The target was the Rieske (2Fe-2S) protein from a Bdellovibrionales bacterium.

Target sequence: MPNFVKVAELDELNENAGLMVELEGEQVAIFLVDGKPLAVQDKCPHRGAPLSEGQRTGTVVRCPWHAAKFDLVTGKVLNPPARRDLHCYKAETRADGVYLSLERDATSNESSS

Starting minibinder sequence: MKVLKLKITDMRKEREKDEEGRDEVVLVISSEYIDENGEERKGGEISFVFRVEDDKYIYDPEFKYTAEDREIVKFILENYGEEIYKFLNQ

The predicted pose of the binder on its target:
Amino acid sequence: MPNFVKVAELDELNENAGLMVELEGEQVAIFLVDGKPLAVQDKCPHRGAPLSEGQRTGTVVRCPWHAAKFDLVTGKVLNPPARRDLHCYKAETRADGVYLSLERDATSNESSS
Amino acid sequence: MKVLKLKITDMRKEREKDEEGRDEVVLVISSEYIDENGEERKGGEISFVFRVEDDKYIYDPEFKYTAEDREIVKFILENYGEEIYKFLNQ
Repeated sequence: MPNFVKVAELDELNENAGLMVELEGEQVAIFLVDGKPLAVQDKCPHRGAPLSEGQRTGTVVRCPWHAAKFDLVTGKVLNPPARRDLHCYKAETRADGVYLSLERDATSNESSS
Repeated sequence: MKVLKLKITDMRKEREKDEEGRDEVVLVISSEYIDENGEERKGGEISFVFRVEDDKYIYDPEFKYTAEDREIVKFILENYGEEIYKFLNQ
């Protein structure tokens, strides 16, 4: 089983804004979308802007600096100026908090079994 | 989706380097538009990338957009080219 680490309290995560946390020295943005946590790298691949501060609409986040857009479910870049997809992290909400997987090779937030 | 009418509400630009270190300008445009159903909508921020060559701005057509954003981009490029040109040269 992948190891999960608690990274935040449940009340830090809401539908209105992204949450930045650190996982083993990497910055991760977590978004709550229809009750499901979606986690991606926080640094925009273009110039490193904090995606957790970006505007979210549904499963799409817009980078706050240059308006690049990304699909939070797949990590795929959707609009310029970014040209690379996001690294995704597995995330869970549990009764006592928000958890991220320590596995480093996730490439999407799609469910896996 | 189809854009019937559109108004640019903001433009900003930033000079950047691409991943190969070449000069680019990122133009970010906000808009309000009327969709095919006559409803007012906000276009949100949409970025356009220009390469900078010999002090000229050359639009990079290789970027892709979502289907919705593509209609807004098309309208802006077809109807606001001169305003963009003037803004880039400020």

All structures and effects on binding described here were computed, and none was measured.

The first trial, E16K, was predicted to destabilize the complex severely. In the starting design, Glu16 on the binder's first strand lay against target Arg47 and His66, forming a salt bridge with the arginine and a hydrogen bond with the histidine. With lysine there, the model could not place the binder reliably. The replacement put a positive charge where a carboxylate had paired with a positive target residue, which probably accounted for the loss. The starting sequence remained the working design.

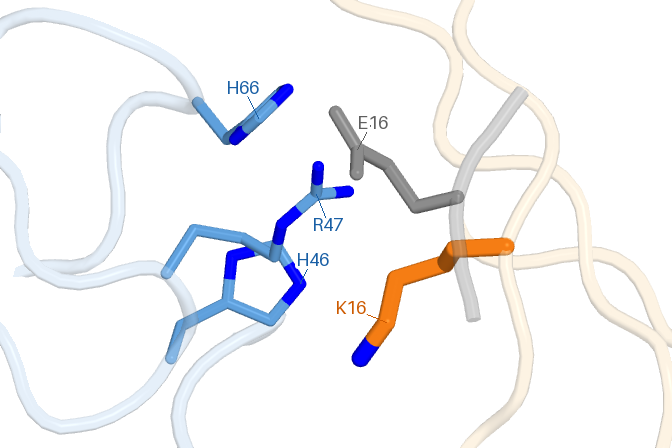
E16K is shown near target His46, Arg47 and His66, with the old side chain in gray, the new one in orange and the target's residues in blue. In every panel, a dashed line is a polar contact in that particular model; the text counts only contacts that most of the models share.

In the second trial, P61K was computed to be strongly favorable. Neither proline nor lysine at this binder loop position made a lasting contact with the target, so the contacts did not explain the gain. The position lies between binder Asp60, which paired with target Arg83, and binder Phe63, which rested on target Pro80 and Pro81. Proline restricts the backbone, and its removal may have let this loop adopt a more suitable shape. P61K was carried forward.

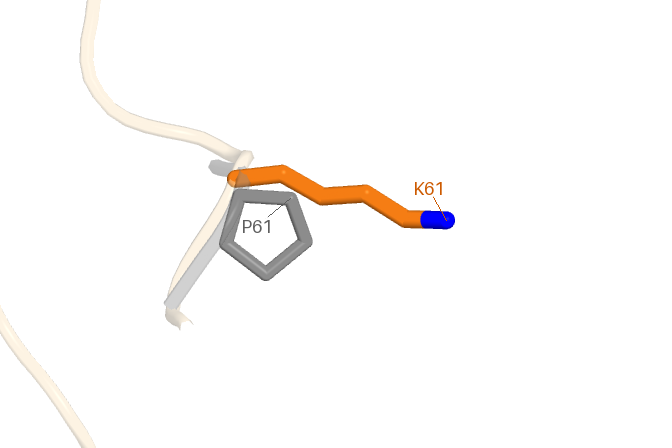
P61K is shown in close-up, with no target residue near enough to be drawn.

The third trial, K17I, was predicted to stabilize the complex. Lys17, on the binder's first strand, had only grazed target Arg47, whereas Ile17 formed a hydrogen bond to that residue through its backbone. The isoleucine side chain cannot make such a bond, so its contribution was presumably indirect. Removing a positive charge near the arginine may have helped, as may the preference of isoleucine for strands. K17I joined P61K in the working design.

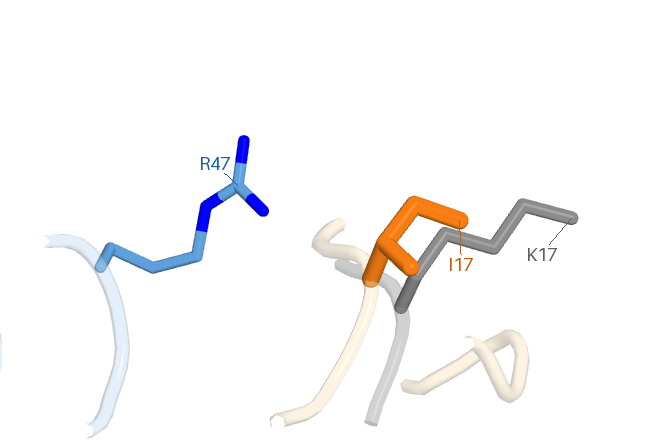
K17I is shown beside target Arg47.

F63S, the fourth trial, was predicted to be tolerated, with little net change. The ring of binder Phe63 had covered target Pro80, Pro81 and Arg83, while the much smaller serine kept only a marginal contact with Pro80. The backbone hydrogen bond from binder Ile17 to target Arg47 also disappeared. The neutral outcome suggested that neither the ring's contacts nor that bond was essential. With no gain, the replacement was not adopted.

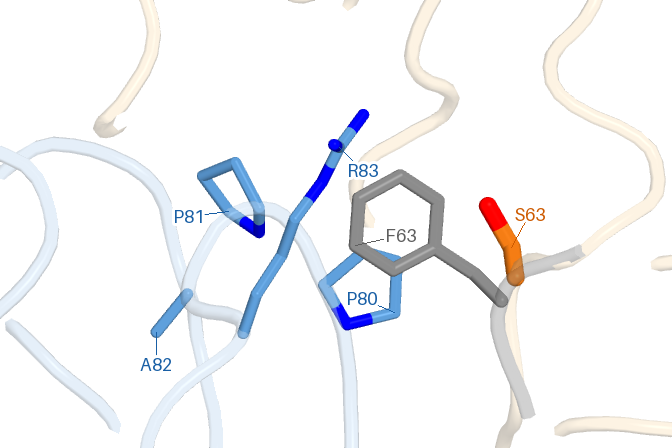
F63S is shown with target Pro80, Pro81, Ala82 and Arg83.

The fifth trial, K64I, left the binder less likely to bind, by the model. Both lysine and isoleucine at this loop position were only in glancing contact with target Leu78, Asn79 and Pro80, so the direct contacts offered no explanation. Elsewhere, binder Arg51 came close to target Arg83, bringing like charges together. That approach may have contributed, or a branched hydrophobic residue may have suited the loop less well than flexible lysine. Lys64 was retained.

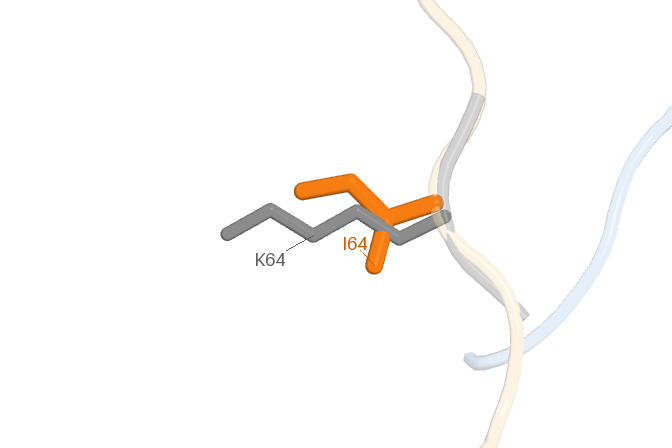
K64I is shown in a view that includes no target residue, as none lies close enough.

In the sixth trial, E19K was computed to be unfavorable. In the working design, binder loop residue Glu19 lay against target Pro45, His46, Arg83 and Arg84, accepted a hydrogen bond from the Arg83 backbone and formed a salt bridge with Arg84. Lysine lost these interactions and placed its own positive charge near Arg84.

Other binder residues rearranged. Glu16 left its packing against target His66 and hydrogen-bonded to target His46, Glu24 exchanged its bond to His46 for a salt bridge with target Arg83, and Val28 settled against His66. These new contacts apparently did not compensate for the loss of the carboxylate, and Glu19 was kept.

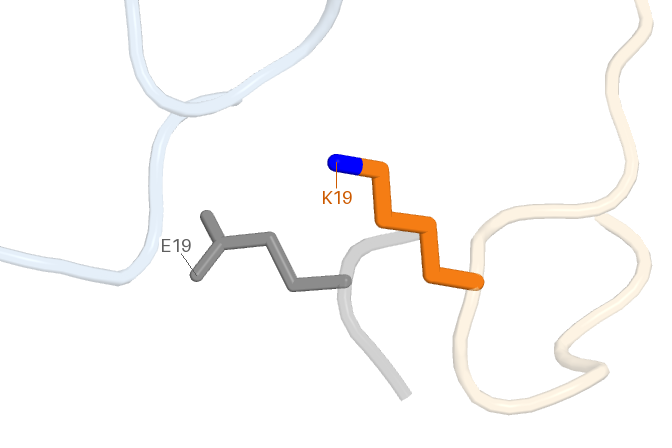
E19K is shown with the old binder laid onto the new pose and no target residue within drawing range.

The seventh trial, I17F, was predicted to be tolerated, performing about as well as the working design. Binder Phe17 only brushed target His46 and Arg47 and lacked the backbone hydrogen bond made by Ile17. Because isoleucine and phenylalanine fared similarly, the earlier gain at this position more plausibly came from replacing lysine with an uncharged, hydrophobic residue than from that bond. Binder Arg51 again approached target Arg83, here without a net penalty, which weakened it as an explanation for K64I. Ile17 stayed.

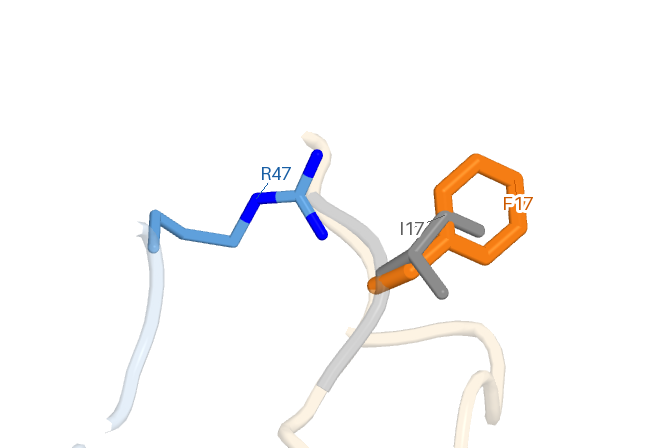
I17F is shown next to target Arg47.

F63L, the eighth trial, was computed to be essentially neutral. Leucine preserved the binder loop's packing against target Pro80 and Arg83 but not against Pro81. Binder Glu16 gained contact with target Arg47, and binder Thr66 formed a main-chain hydrogen bond with target Leu78. Together with F63S, this indicated that position 63 did not require an aromatic ring. The working design kept phenylalanine.

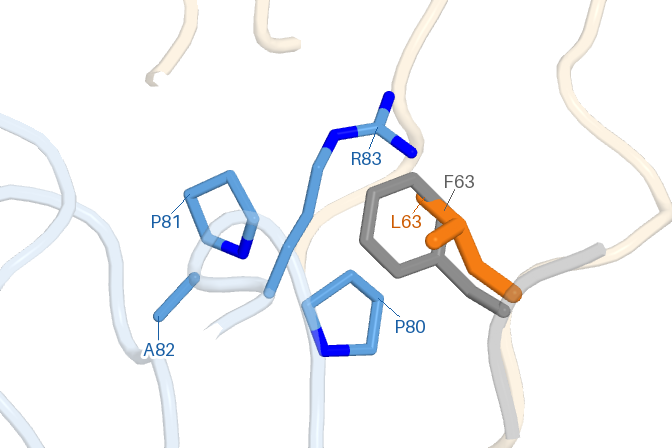
F63L is shown alongside target Pro80, Pro81, Ala82 and Arg83.

In the ninth trial, Y65S was predicted to be highly damaging. Binder Tyr65, in the same loop, had rested against target Asn79 and Pro80. Serine instead contacted target Leu78 and formed a backbone-to-backbone hydrogen bond with it. Among the other binder residues, Val28 gained packing against target His66, Ser47 bonded to the backbone of target Pro80, and Val49 met that same proline. Binder Glu19, however, lost its contacts with target Pro45 and His46 and its bond to the Arg83 backbone.

The spread of these changes suggested that the binder had shifted on the target. Aromatic rings pack well against proline, and the tyrosine may have held the binder in position in this way. Y65S was discarded.

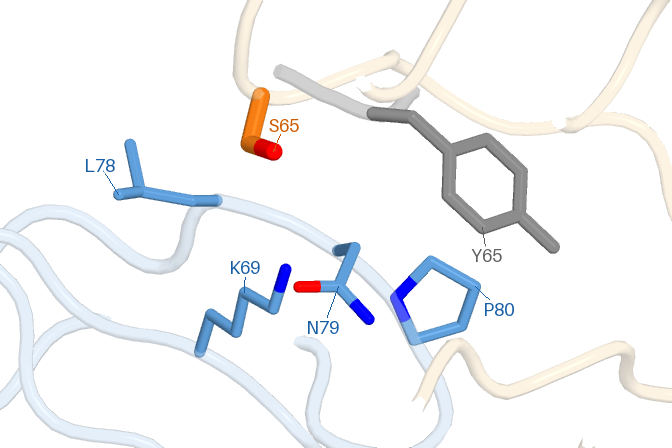
Y65S is shown with target Lys69, Leu78, Asn79 and Pro80.

The tenth trial, V28Q, was predicted to be tolerated and made no appreciable difference. In the working design, Val28 on the binder's second strand only just reached target His66, and the longer glutamine packed against it more fully. However, binder Arg12 lost its hydrogen bond to the backbone of target Trp65, and binder Arg51 moved near target Arg83. The gains and losses may have offset one another. The site accepted a polar side chain, but valine was retained.

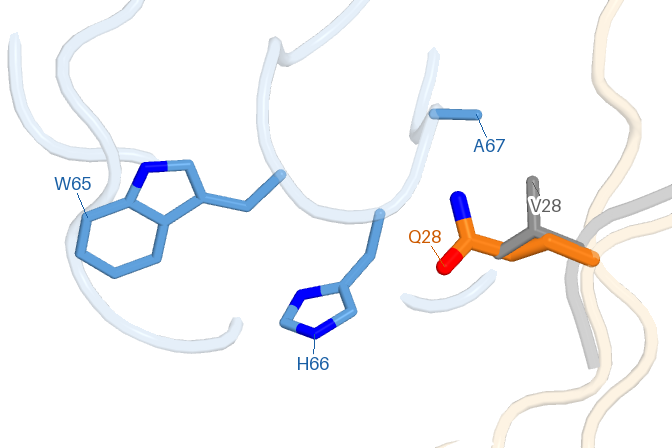
V28Q is shown near target Trp65, His66 and Ala67.

With F63I, the eleventh trial, the binder was far less likely to bind, by the model. The contacts of binder Phe63 with target Pro80, Pro81 and Arg83 gave way to a complex with no dependable arrangement. Loss of size or aromaticity was an unlikely cause, since serine and leucine had both been tolerated. Unlike those residues and phenylalanine, isoleucine branches at the beta carbon, and this bulk beside the backbone may have distorted the loop. The replacement was rejected.

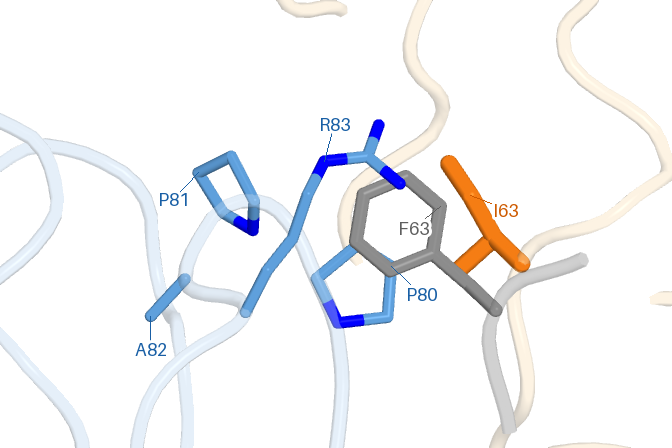
F63I is shown beside target Pro80, Pro81, Ala82 and Arg83.

Y65L, the twelfth trial, was computed to be strongly unfavorable. Without the binder's tyrosine against target Asn79 and Pro80, the model found no convincing binding mode. Both a small polar residue and a sizeable hydrophobic one had now been costly here, so hydrophobicity alone seemed insufficient. The flat ring was the likely requirement, although these replacements did not separate its role from that of the hydroxyl. Tyr65 remained.

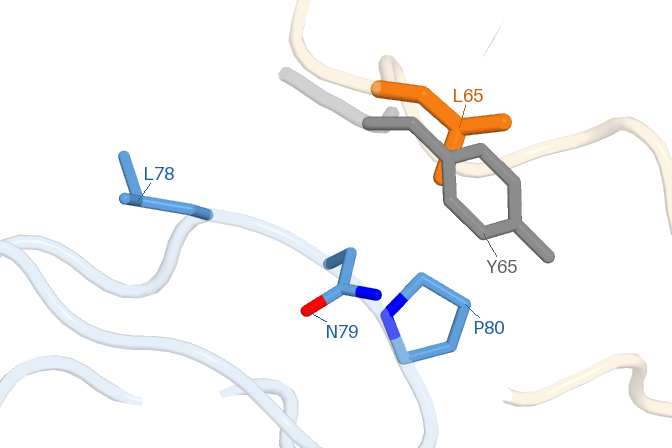
Y65L is shown with target Leu78, Asn79 and Pro80.

In the thirteenth trial, V28A was predicted to destabilize the complex. The light contact between binder Val28 and target His66 vanished, as alanine had no persistent partner on the target. The backbone bond between binder Ile17 and target Arg47 was also lost, though other variants had lacked it without penalty. Given that glutamine was tolerated, position 28 appeared to need enough length to reach His66 more than any particular polarity. The working design was unchanged.

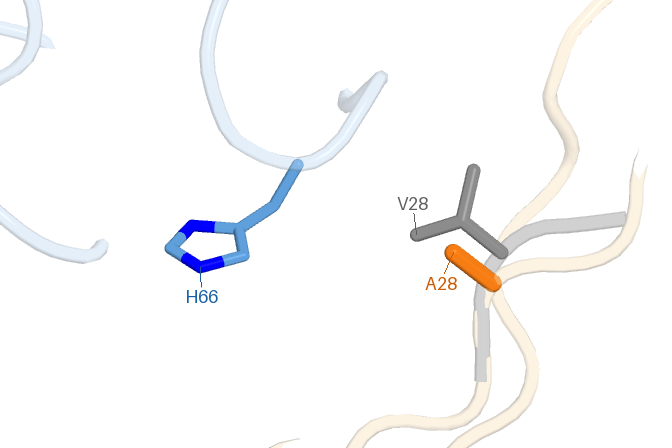
V28A is shown near target His66.

The fourteenth trial, E14K, was predicted to be severely damaging. Glu14, on the binder's first strand, had only slight contact with target His66 in the working design, and the same was true of lysine. Binder Val28 gained packing against His66, while binder Tyr65 lost its contact with target Asn79. These modest changes did not account for so large an effect. Electrostatics offered a possible reason, since the charge reversal lay on the strand facing target Arg47, and Glu14 had hydrogen-bonded to His66 in the starting design. Glutamate was kept.

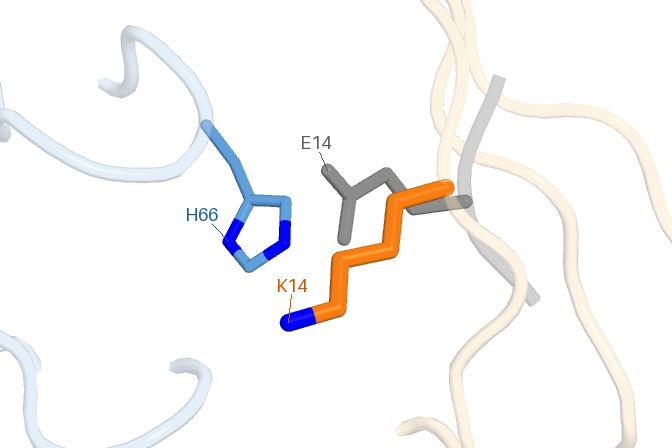
E14K is shown beside target His66.

V49Y, the fifteenth trial, was computed to be highly unfavorable. Val49, on the binder's fourth strand, had fitted against target Pro81, and with tyrosine there the binder could no longer be positioned with confidence. The much larger side chain probably could not be accommodated between the binder's sheet and the target's proline-containing loop. The replacement was not carried forward.

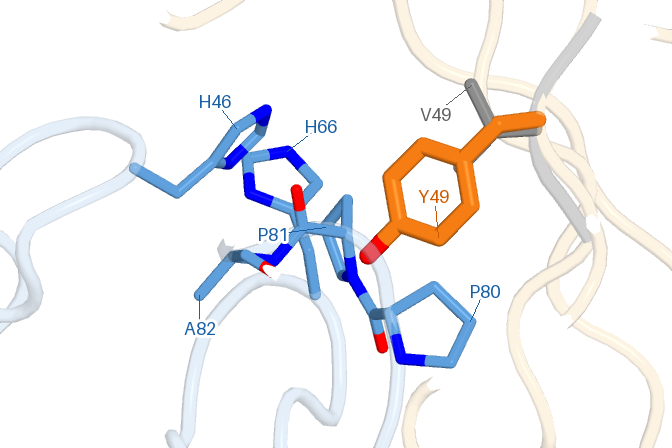
V49Y is shown with the variant laid onto the earlier design's pose, among target His46, His66, Pro80, Pro81 and Ala82.

The sixteenth trial, E19Q, made the binder less likely to bind, by the model. Glutamine resembles glutamate in size but has no charge, and it kept only a faint contact with target Arg84. The salt bridge, the bond to the target Arg83 backbone and the surrounding packing were all lost. Binder Glu16 shifted its packing from target His66 to target Arg47, and binder Glu24 paired with Arg83. Because both glutamine and lysine were unfavorable, the negative charge itself seemed to matter at position 19, and Glu19 stayed.

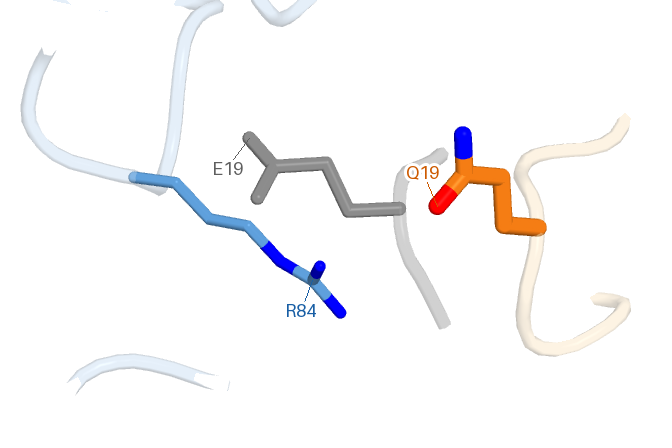
E19Q is shown near target Arg84, with the old binder laid onto the new pose.

In the seventeenth trial, S47A was predicted to be advantageous. Ser47, on the binder's fourth strand, had hydrogen-bonded to the backbone of target His66. Alanine gave up that bond and sat in light contact with target His66, Ala67, Pro80 and Pro81. Binder Glu16 moved from target His66 to a hydrogen bond with target His46, binder Glu24 formed a salt bridge with target Arg83, and binder Val28 packed against His66. Binder Glu19 lost contact with target Pro45 but kept its salt bridge to Arg84.

A similar rearrangement had accompanied the unfavorable E19K, so it did not ensure a gain by itself. A methyl group may simply have suited this largely nonpolar site better than a hydroxyl, which is costly to strip of water. S47A was adopted.

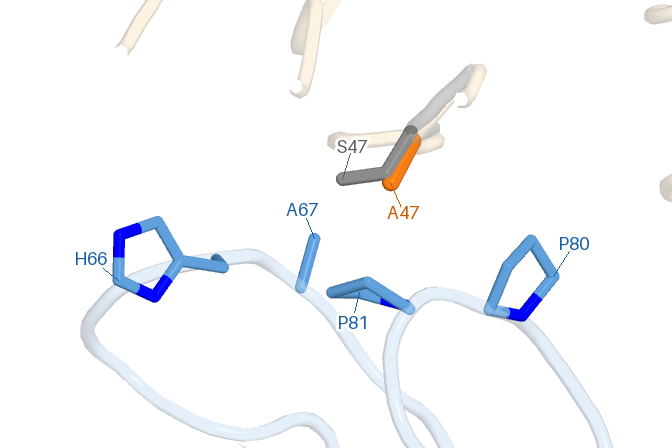
S47A is shown with target His66, Ala67, Pro80 and Pro81.

The best design overall was K17I/S47A/P61K. It was predicted to be far more likely to bind than the starting design, and its interface was modelled with confidence.

Final sequence: MKVLKLKITDMRKEREIDEEGRDEVVLVISSEYIDENGEERKGGEIAFVFRVEDDKYIYDKEFKYTAEDREIVKFILENYGEEIYKFLNQ

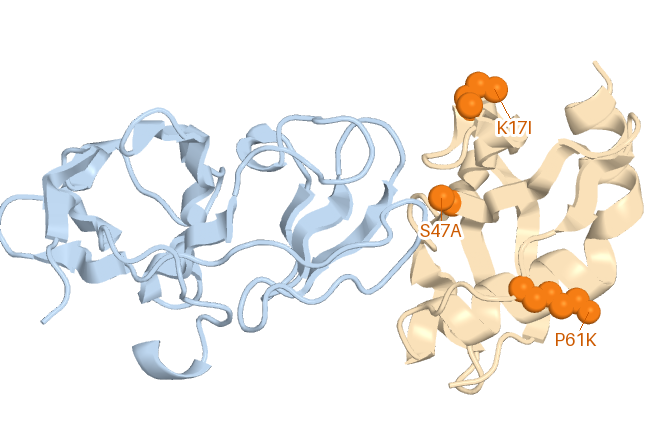
The whole final complex is shown with the target in pale blue, the binder in pale orange and the side chains that differ from the start as orange spheres.

For this target, the predictions favored a binder with acidic side chains around a closely fitted, largely nonpolar center. In the final model, binder Glu14 hydrogen-bonded to target His66, Glu16 engaged target His46 and Arg47, and Glu19 paired with target Arg84. Lysine was unfavorable at each of these binder positions, as was neutral glutamine at 19. Further salt bridges, not tested by replacement, joined binder Glu24 and Asp60 to target Arg83, binder Glu45 to target Arg62, and binder Asp69 to target Lys69.

Against target His66, Pro80 and Pro81, the predictions favored compact side chains on the binder's strands: valine at 26 (never varied) and 49, alanine over serine at 47, and valine or glutamine over alanine at 28. In the binder's loop, they favored tyrosine at 65 against target Asn79 and Pro80, lysine over proline at 61 and lysine over isoleucine at 64, while position 63 accepted phenylalanine, leucine or serine. Beside target Arg47, binder position 17 was better served by a hydrophobic residue than by lysine. The changes the model most strongly disfavored were a positive charge at binder position 14 or 16, a bulky ring at 49, beta-branched isoleucine at 63 and loss of the tyrosine at 65.